# Reading an antibody interface on Rof, one replacement at a time

A tryptophan lies exposed on a strand of this target, broad and greasy, with an acidic residue two positions before it. Any binder that settles here has to satisfy both neighbours. The target is Rof, a transcriptional antiterminator from Acidithiobacillaceae, and the binder is an antibody Fv with one heavy and one light variable domain. Everything reported here, structures and binding effects alike, comes from computation; nothing has been measured.

Target sequence: MSAPAEPYVPISCALHSELELAAMRRRPLQLQLRNGRSLRGTITDVWTAYGREWLLLAVQSASSRSDYLIDLTQIEGAYAVQS

Starting design: VH: EVQLQESGPSLVKPSQTLSLTCSVTGDSVTSDDWSWIRKFPGNKLEYMGYIDTSGNTNYHPSLKSRISITRDTSKNQYYLQLNSVTTEDTATYYCASYRGPVWGAGTTVTVSS VL: DIVLTQSPATLSVTPGDSVSLSCRASQSIEMMLHWYQQKSHESPRLLIKYAVKSLSGIPSRFSGSGSGTDFTLSINSVETEDFGMYFCQQRYEEVSTFGGGTKLEIK

Computed backbone of the complex, before any changes:
Amino acid sequence: MSAPAEPYVPISCALHSELELAAMRRRPLQLQLRNGRSLRGTITDVWTAYGREWLLLAVQSASSRSDYLIDLTQIEGAYAVQS
Amino acid sequence: EVQLQESGPSLVKPSQTLSLTCSVTGDSVTSDDWSWIRKFPGNKLEYMGYIDTSGNTNYHPSLKSRISITRDTSKNQYYLQLNSVTTEDTATYYCASYRGPVWGAGTTVTVSS
Amino acid sequence: DIVLTQSPATLSVTPGDSVSLSCRASQSIEMMLHWYQQKSHESPRLLIKYAVKSLSGIPSRFSGSGSGTDFTLSINSVETEDFGMYFCQQRYEEVSTFGGGTKLEIK
């Protein structure tokens, strides 16, 4: 068992609703994270564990990772991506 | 419902190329990412690689020089080609969805003279 | 390379016992760990994804826990159909790796 490393700061209801809709529609998103990082991909799963909500973002990347696990409280904004 | 079925030879001679087919039903081969995985004698599993929805591939580093994963959208199939096989390539080969949960039944390939 | 170490290699139990299977990762993989069951002459069956999320149709006696480097698959009151191999798989990297497996066998 581990505690979250950062203080709990909930996302807005509007942002939460945008994420849920994008996940249901499988629409690509650009996510802005609190740590300054920006990730582009599609939400493929959402669940609850350890007192937090999590999403799996499947990214198009040349890096060593195709999937990112993101704590919803770390998301500052979500923006539609034009194909 | 998505189903996967492997097909190909059960016996391949050393130095030859192993070619396997995975037939996908219930989904388009271009709608998801698809994997090849093998299980050696002794119950060791090795993730061989995958092909993504755009047709790009990523392979296990130890196999990069001799592996190829491709697909044919008109037949709704994807393929494994493993060149220059040795007896160490004897295994049960599975096709599977990249993120799970769908696996084929597996096909056992023996590499022997 | 992310190495997954499963322990014990073999676990001999009587039906009705409760057991825990361990998987340890060589570096943090967050919650990016799946658990599989494989019985003789069958393909692997995904039981738990992302350390804790049970798939539909998986008996409730199976549960997963852990994050970071230490993960546990728990089976509460083992049934005769549960004997077989159990594997963990990391999904942190694009090319994943599997643990060496734990054999669950009847005592």

Numbering runs sequentially along each chain as shown. Binder residues are always tagged heavy or light; the others belong to the target. The tryptophan is Trp47 and its acidic neighbour is Asp45. Around them lie Tyr50, Trp54, Leu56 and Leu69, with Arg65 and Asp67 adding charge. In the starting model, light Lys49 and light Lys53 pair with Asp45, light Tyr50 covers Trp47, and heavy Arg99 pairs with Asp67.

## Light p.Met31Asn with light p.Tyr92Trp

Light Met31, in CDR-L1, packs on Tyr50, Trp54 and Leu69. Light Tyr92, in CDR-L3, packs on Arg65 and reaches it with a backbone hydrogen bond. This mutant ranks far worse in silico than the starting design, which remains the running best. The model finds no trustworthy arrangement, so no new contacts can be read. Polar asparagine probably suits the greasy patch poorly, though the two replacements are not separated.

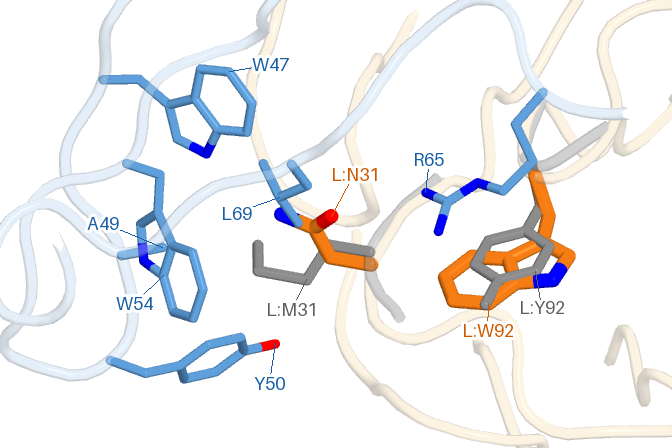
Close-up of light p.Met31Asn and light p.Tyr92Trp laid onto the earlier pose, with the old side chains gray, the new ones orange and target residues Trp47, Ala49, Tyr50, Trp54, Arg65 and Leu69 blue. In every panel, a dashed line is a polar contact in that particular model; some don't hold up in repeat predictions, and the text doesn't count them.

## Light p.Tyr50Arg with light p.Lys53Arg

Both positions are in CDR-L2. Light Tyr50 packs on Asp45, Trp47 and Leu56; light Lys53 forms a salt bridge with Asp45 and leans on Trp47. Predicted affinity decreases sharply, and the running best is unchanged. The interface is not modelled with confidence. Because arginine keeps the positive charge at 53, the lost aromatic ring at 50 is a plausible cause, but not an isolated one.

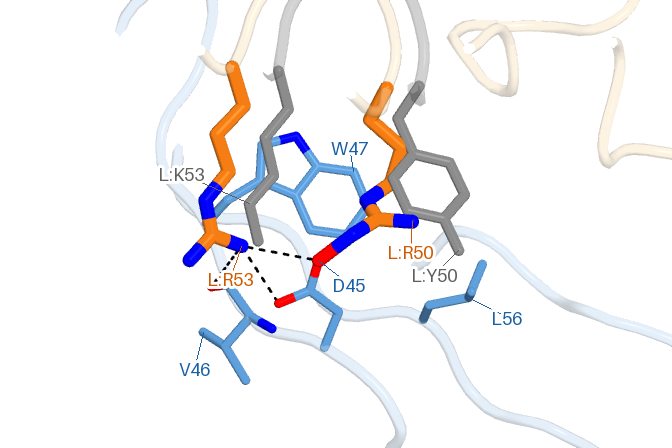
Close-up of light p.Tyr50Arg and light p.Lys53Arg near target residues Asp45, Val46, Trp47 and Leu56.

## Heavy p.Thr57Ser with light p.Met32Leu

Heavy Thr57, in CDR-H2, has no steady target contact. Light Met32, in CDR-L1, packs on Leu56 and Leu69. The mutant outperforms the starting design in silico, so both replacements are carried forward. Heavy Ser57 still touches nothing steadily, and light Leu32 only grazes Leu56, Arg65, Asp67 and Leu69. Elsewhere, light Met31 now also packs on Trp47, and light Tyr50 gains a hydrogen bond to Asp45. These gains may help, but the contacts don't show which replacement matters.

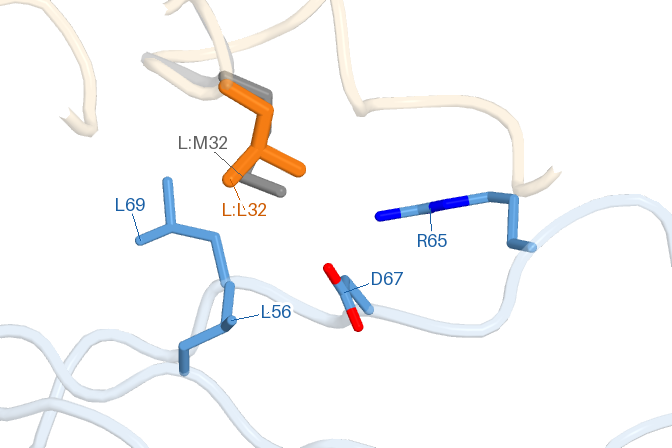
Close-up of light p.Met32Leu near target residues Leu56, Arg65, Asp67 and Leu69.

## Light p.Tyr50Arg with light p.Lys53His

Arginine returns at light 50, this time beside a histidine. In the running best, light Tyr50 hydrogen-bonds to Asp45 and packs on Asp45, Trp47 and Leu56, while light Lys53 holds its salt bridge with Asp45. The predicted effect is strongly negative; neither replacement is kept. Again no dependable pose emerges. Histidine is often neutral and may answer Asp45 less well than lysine, but the arginine alone could be responsible.

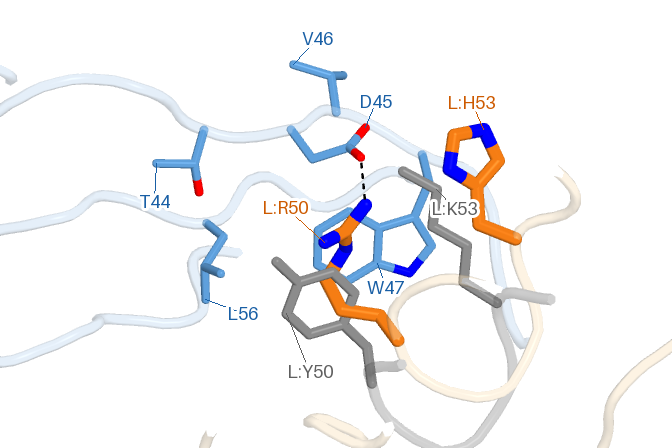
Close-up of light p.Tyr50Arg and light p.Lys53His near target residues Thr44, Asp45, Val46, Trp47 and Leu56.

## Light p.Leu32Glu with light p.Tyr50Asn

Light Leu32 makes only slight contact with Leu56, Arg65, Asp67 and Leu69. Light Tyr50 has the same hydrogen bond and packing as before. Against the running best, which stands, this pair ranks far worse. The new contacts cannot be trusted. Asparagine has no aromatic ring to lay against Trp47, a likely handicap, while the contribution of the glutamate stays unknown.

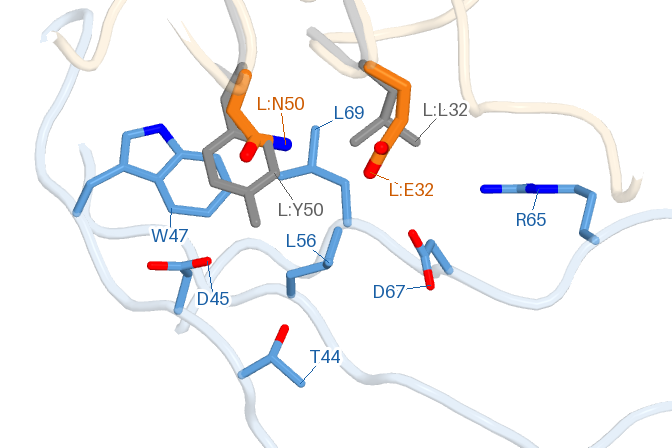
Close-up of light p.Tyr50Asn and light p.Leu32Glu laid onto the earlier pose, near target residues Thr44, Asp45, Trp47, Leu56, Arg65, Asp67 and Leu69.

## Heavy p.Arg99Leu

Heavy Arg99, in CDR-H3, forms a salt bridge with Asp67. Replaced alone, it is expected to reduce affinity by a large margin, and the arginine stays. The model gives no reliable pose for the leucine. Since leucine carries no charge, it cannot form a salt bridge with any of the charged residues nearby, which probably accounts for part of the loss.

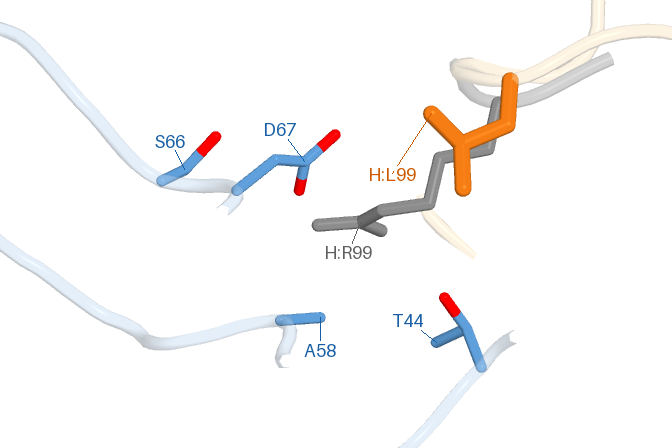
Close-up of heavy p.Arg99Leu laid onto the earlier pose, near target residues Thr44, Ala58, Ser66 and Asp67.

## Heavy p.Asp33His with light p.Met31Leu

Heavy Asp33, in CDR-H1, has no steady target contact at this stage. Light Met31 packs on Trp47, Ala49, Tyr50, Trp54 and Leu69. The mutant underperforms the running best by a wide margin in silico, and neither replacement is adopted. No interface is predicted with confidence. Leucine is as greasy as methionine, so the contacts offer no ready explanation.

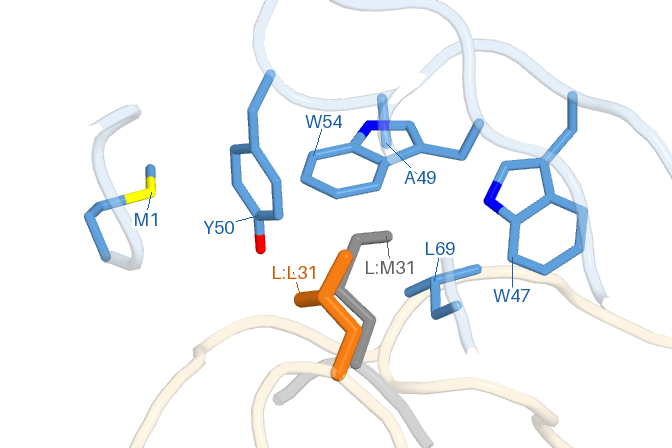
Close-up of light p.Met31Leu near target residues Met1, Trp47, Ala49, Tyr50, Trp54 and Leu69.

## Light p.Leu32Asn with light p.Tyr92Phe

Light Leu32 still touches its neighbours only lightly. Light Tyr92 packs on Arg65 and hydrogen-bonds to it through both backbone and side chain. Predicted affinity falls steeply, leaving the running best in place. The modelled pose is too uncertain to read. Phenylalanine lacks the hydroxyl that tyrosine can use for hydrogen bonding, a possible cost, but asparagine's polarity at 32 could matter as much.

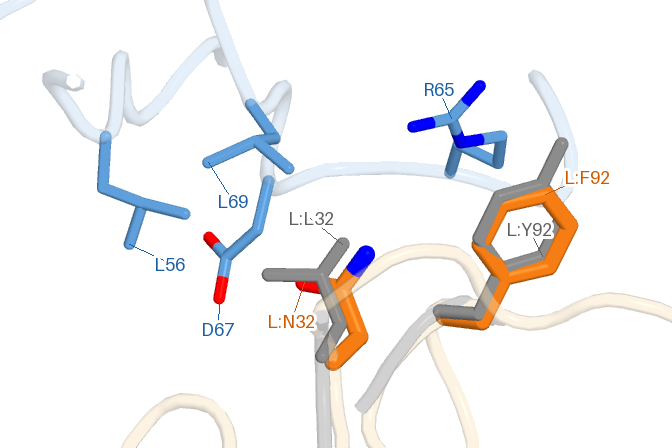
Close-up of light p.Tyr92Phe and light p.Leu32Asn laid onto the earlier pose, near target residues Leu56, Arg65, Asp67 and Leu69.

## Light p.Lys53Gln with light p.Glu93Ser

Light Lys53 pairs with Asp45, and light Glu93, in CDR-L3, brushes Ser64. This mutant ranks worse than the running best, so both original residues remain. Light Gln53 merely grazes Trp47, and light Ser93 has no steady contact. Heavy Asp33 gains a salt bridge with Arg65 and light Leu32 packs on Leu56, but three other salt bridges disappear: heavy Arg99 and light Arg91 with Asp67, and light Glu30 with Arg65. Heavy Arg99 also ends up near the like charge of Arg26. Neutral glutamine cannot replace lysine's salt bridge, a probable part of the loss.

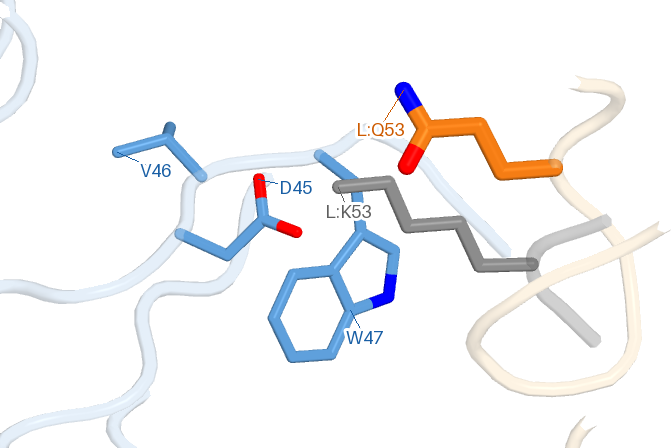
Close-up of light p.Lys53Gln near target residues Asp45, Val46 and Trp47.

## Heavy p.Thr53Asn with light p.Tyr50Gly

Heavy Thr53, in CDR-H2, lightly touches Gln60; light Tyr50 keeps its hydrogen bond to Asp45 and its packing on Asp45, Trp47 and Leu56. The pair is expected to reduce affinity greatly, and the running best holds. No credible pose is found. Glycine has no side chain with which to cover Trp47, the likelier problem, although heavy Asn53 is not tested separately.

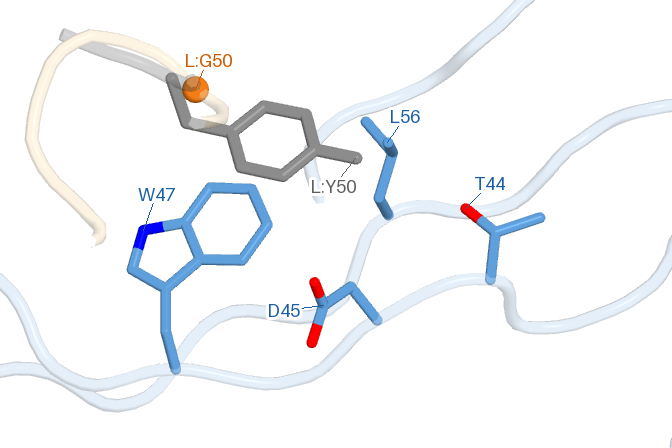
Close-up of light p.Tyr50Gly near target residues Thr44, Asp45, Trp47 and Leu56.

## Light p.Leu32Tyr with light p.Tyr92His

Light Leu32 starts from its faint contacts, and light Tyr92 from its packing and hydrogen bonds on Arg65. In silico the mutant ranks worse, and nothing is carried forward. Light Tyr32 packs on Leu69 and hydrogen-bonds to its backbone, but light His92 has no steady contact. The whole pose shifts. Light Val52 gains packing on Ala49 and light Lys53 on Trp47, while light Met31 loses Trp47 and the heavy Arg99–Asp67 and light Glu30–Arg65 salt bridges vanish. The lost charge pairs may outweigh the gains.

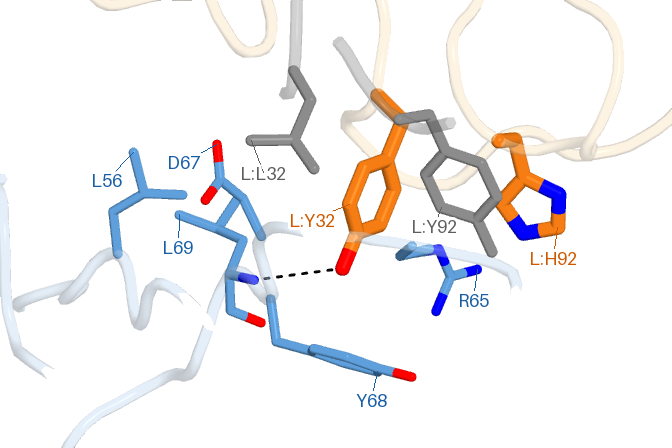
Close-up of light p.Leu32Tyr and light p.Tyr92His near target residues Leu56, Arg65, Asp67, Tyr68 and Leu69.

## Heavy p.Asp52Leu

Heavy Asp52, in CDR-H2, barely reaches Gln60. Its replacement is predicted to enhance affinity, and leucine joins the running best. Heavy Leu52 packs on Ser63, Ser64 and Arg65. Heavy Asp33 now packs on Arg65 and forms a salt bridge with it, and heavy Tyr50 packs there too. In exchange, light Glu30 and light Arg91 lose their salt bridges, and light Tyr92 its packing on Arg65. The added nonpolar contact from leucine plausibly helps.

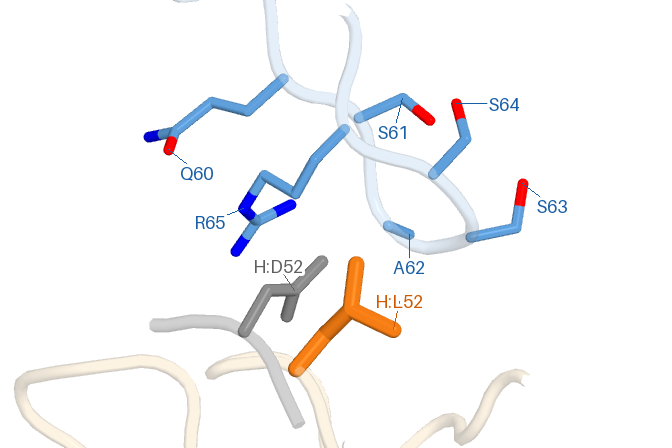
Close-up of heavy p.Asp52Leu near target residues Gln60, Ser61, Ala62, Ser63, Ser64 and Arg65.

## Heavy p.Val29Ile

Heavy Val29, in CDR-H1, has no steady target contact. Predicted affinity is essentially unchanged, and valine is retained. Heavy Ile29 makes no steady contact either, which fits a small change between two greasy side chains away from the target.

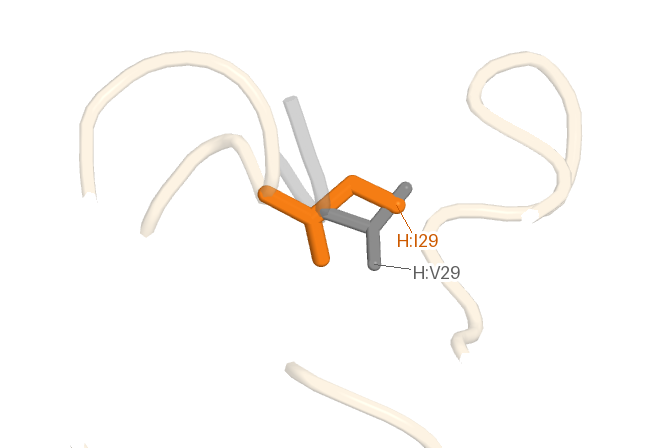
Close-up of heavy p.Val29Ile, with no target residue close enough to be drawn.

## Light p.Lys49Tyr

Light Lys49 is a framework residue that forms a salt bridge with Asp45. Tested alone, the tyrosine mutant ranks far worse, so lysine stays. The model loses its confident pose. Tyrosine normally carries no positive charge to offer Asp45, and that is the most likely reason.

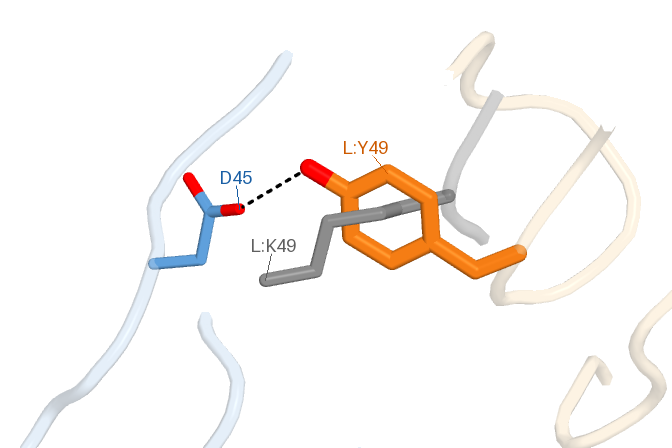
Close-up of light p.Lys49Tyr near target residue Asp45.

## Light p.Arg91Tyr

Light Arg91, in CDR-L3, now touches Asp67 only faintly. The predicted effect of replacing it is negative, and arginine is kept. Light Tyr91 has no steady contact. Heavy Asp33 and heavy Thr53 gain hydrogen bonds to Gln60, and heavy Leu52 packs there, but heavy Asp33 and heavy Tyr50 lose their packing on Arg65. Removing a positive charge near Asp67 may contribute.

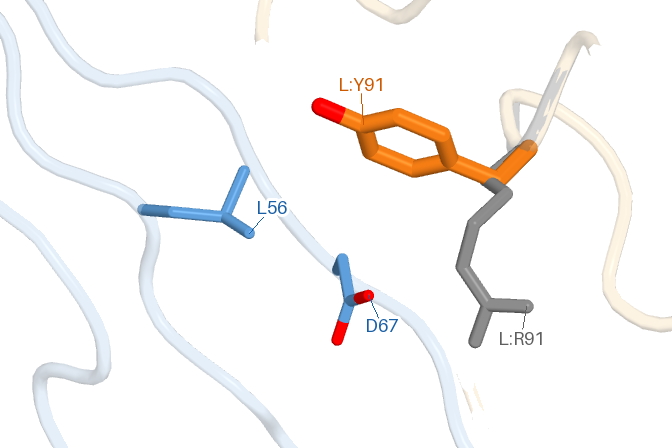
Close-up of light p.Arg91Tyr near target residues Leu56 and Asp67.

## Heavy p.Tyr50Phe with heavy p.Arg99Glu

Heavy Tyr50, in CDR-H2, packs on Arg65, and heavy Arg99 forms its salt bridge with Asp67. Together the replacements outperform the running best in silico, and both are carried forward. Heavy Phe50 has no steady contact. Heavy Glu99 forms salt bridges with Arg26 and Arg65 and packs on Thr44, despite lying near the like charge of Asp45. Heavy Asp33 and the backbone of heavy Thr53 now hydrogen-bond to Gln60; heavy Leu52 moves its packing from Arg65 to Gln60, and heavy Asp33 no longer packs on Arg65. Glutamate's charge suits the two arginines, but the share due to heavy Phe50 is unresolved.

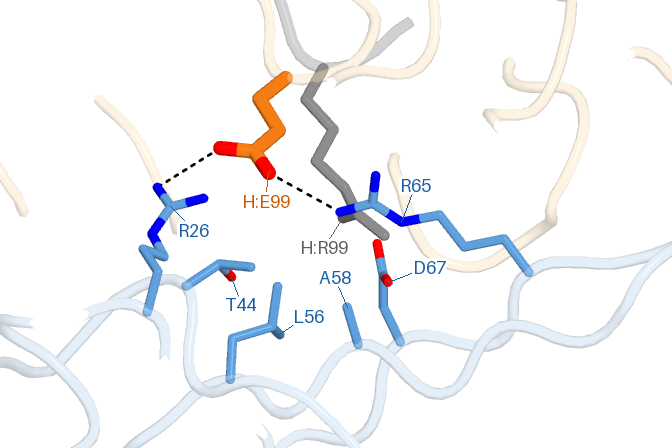
Close-up of heavy p.Arg99Glu near target residues Arg26, Thr44, Leu56, Ala58, Arg65 and Asp67.

## Heavy p.Asp33Gly

Heavy Asp33 now hydrogen-bonds to Gln60 and forms a salt bridge with Arg65. The glycine mutant ranks worse, and aspartate remains. Heavy Gly33 touches nothing steadily, and the backbone hydrogen bond from heavy Thr53 to Gln60 is lost as well. Glycine cannot supply the negative charge that Arg65 favours, a likely cause.

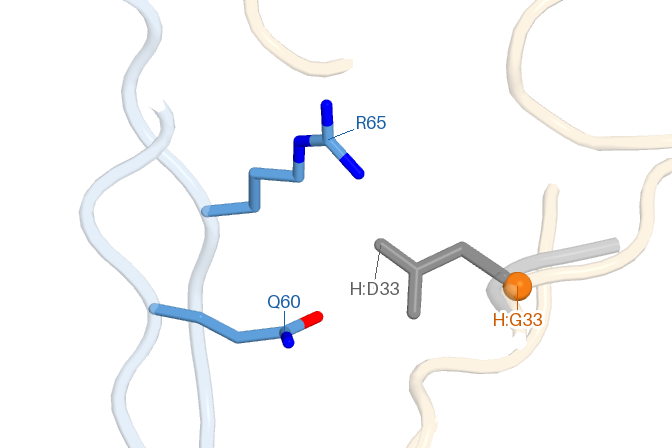
Close-up of heavy p.Asp33Gly near target residues Gln60 and Arg65.

## Heavy p.Tyr98Ser

Heavy Tyr98, in CDR-H3, packs on Arg65. Changing it to serine is expected to reduce affinity, and tyrosine is kept. Heavy Ser98 barely meets Arg65. Next door, heavy Glu99 loses its salt bridge with Arg26 and its packing on Thr44, and comes near the like charge of Asp67. Serine is probably too small to replace the tyrosine's packing.

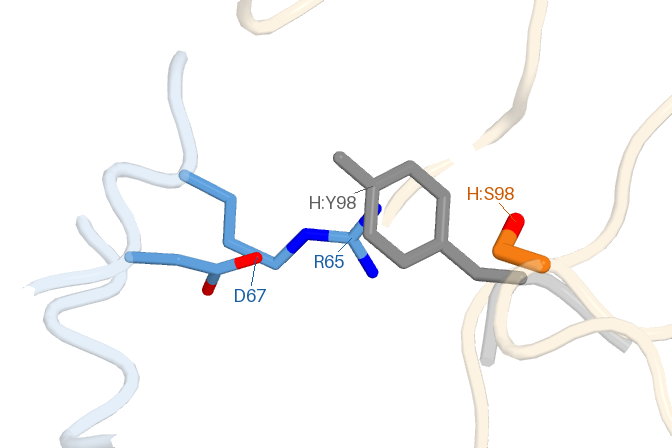
Close-up of heavy p.Tyr98Ser near target residues Arg65 and Asp67.

## The overall best

The best design combines heavy p.Tyr50Phe, heavy p.Asp52Leu, heavy p.Thr57Ser, heavy p.Arg99Glu and light p.Met32Leu. It ranks far better than the starting design in silico, with a confidently modelled interface.

Final design: VH: EVQLQESGPSLVKPSQTLSLTCSVTGDSVTSDDWSWIRKFPGNKLEYMGFILTSGNSNYHPSLKSRISITRDTSKNQYYLQLNSVTTEDTATYYCASYEGPVWGAGTTVTVSS VL: DIVLTQSPATLSVTPGDSVSLSCRASQSIEMLLHWYQQKSHESPRLLIKYAVKSLSGIPSRFSGSGSGTDFTLSINSVETEDFGMYFCQQRYEEVSTFGGGTKLEIK

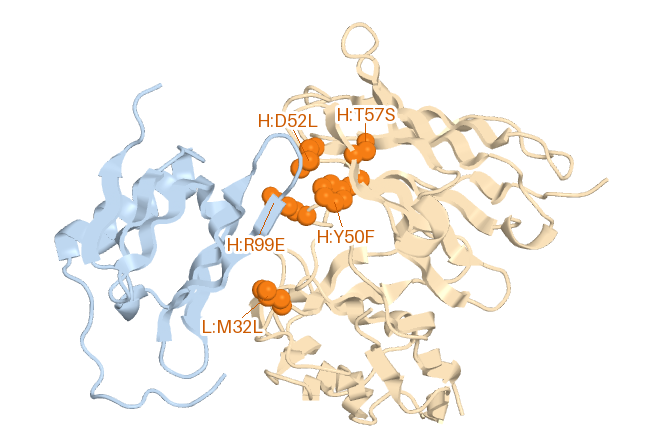
The whole final complex, with the target pale blue, the binder pale orange and the side chains that differ from the start shown as orange spheres.

## What this target wants from a binder

For the Asp45 and Trp47 corner, the predictions favour positive charge beside an aromatic ring. Light Lys49 has the clearest support, since its replacement is tested alone. At light 50, arginine, asparagine and glycine all rank far worse than tyrosine, though always with a second replacement. Lysine also looks preferable at light 53, with the same caution.

Against Tyr50, Trp54 and Leu69, the predictions favour keeping light Met31; even leucine fares poorly, but only in paired mutants. Light 32 appears to accept leucine better than glutamate, asparagine or tyrosine, again without an isolated test. Light Tyr92 also outranks its paired replacements, although it has no listed contact in the final model.

Around Arg65 and Gln60, the heavy chain is favoured to carry a negative charge at 33, a nonpolar leucine at 52 and a large aromatic at 98. At heavy 99, charge seems to matter: leucine ranks far worse than arginine, while glutamate, arriving with heavy Phe50, accompanies a gain by pairing with Arg26 and Arg65. Light Arg91 is worth keeping, though its contact is faint.

Heavy Ser54, Asn56 and Asn58 hydrogen-bond to the backbone of Ala62 and Ser63 in the final model; no replacement tests them. Overall, the predictions advise against removing charges that face an opposite charge, shrinking the aromatics that cover Trp47 or Arg65, and placing polar side chains against the greasy patch.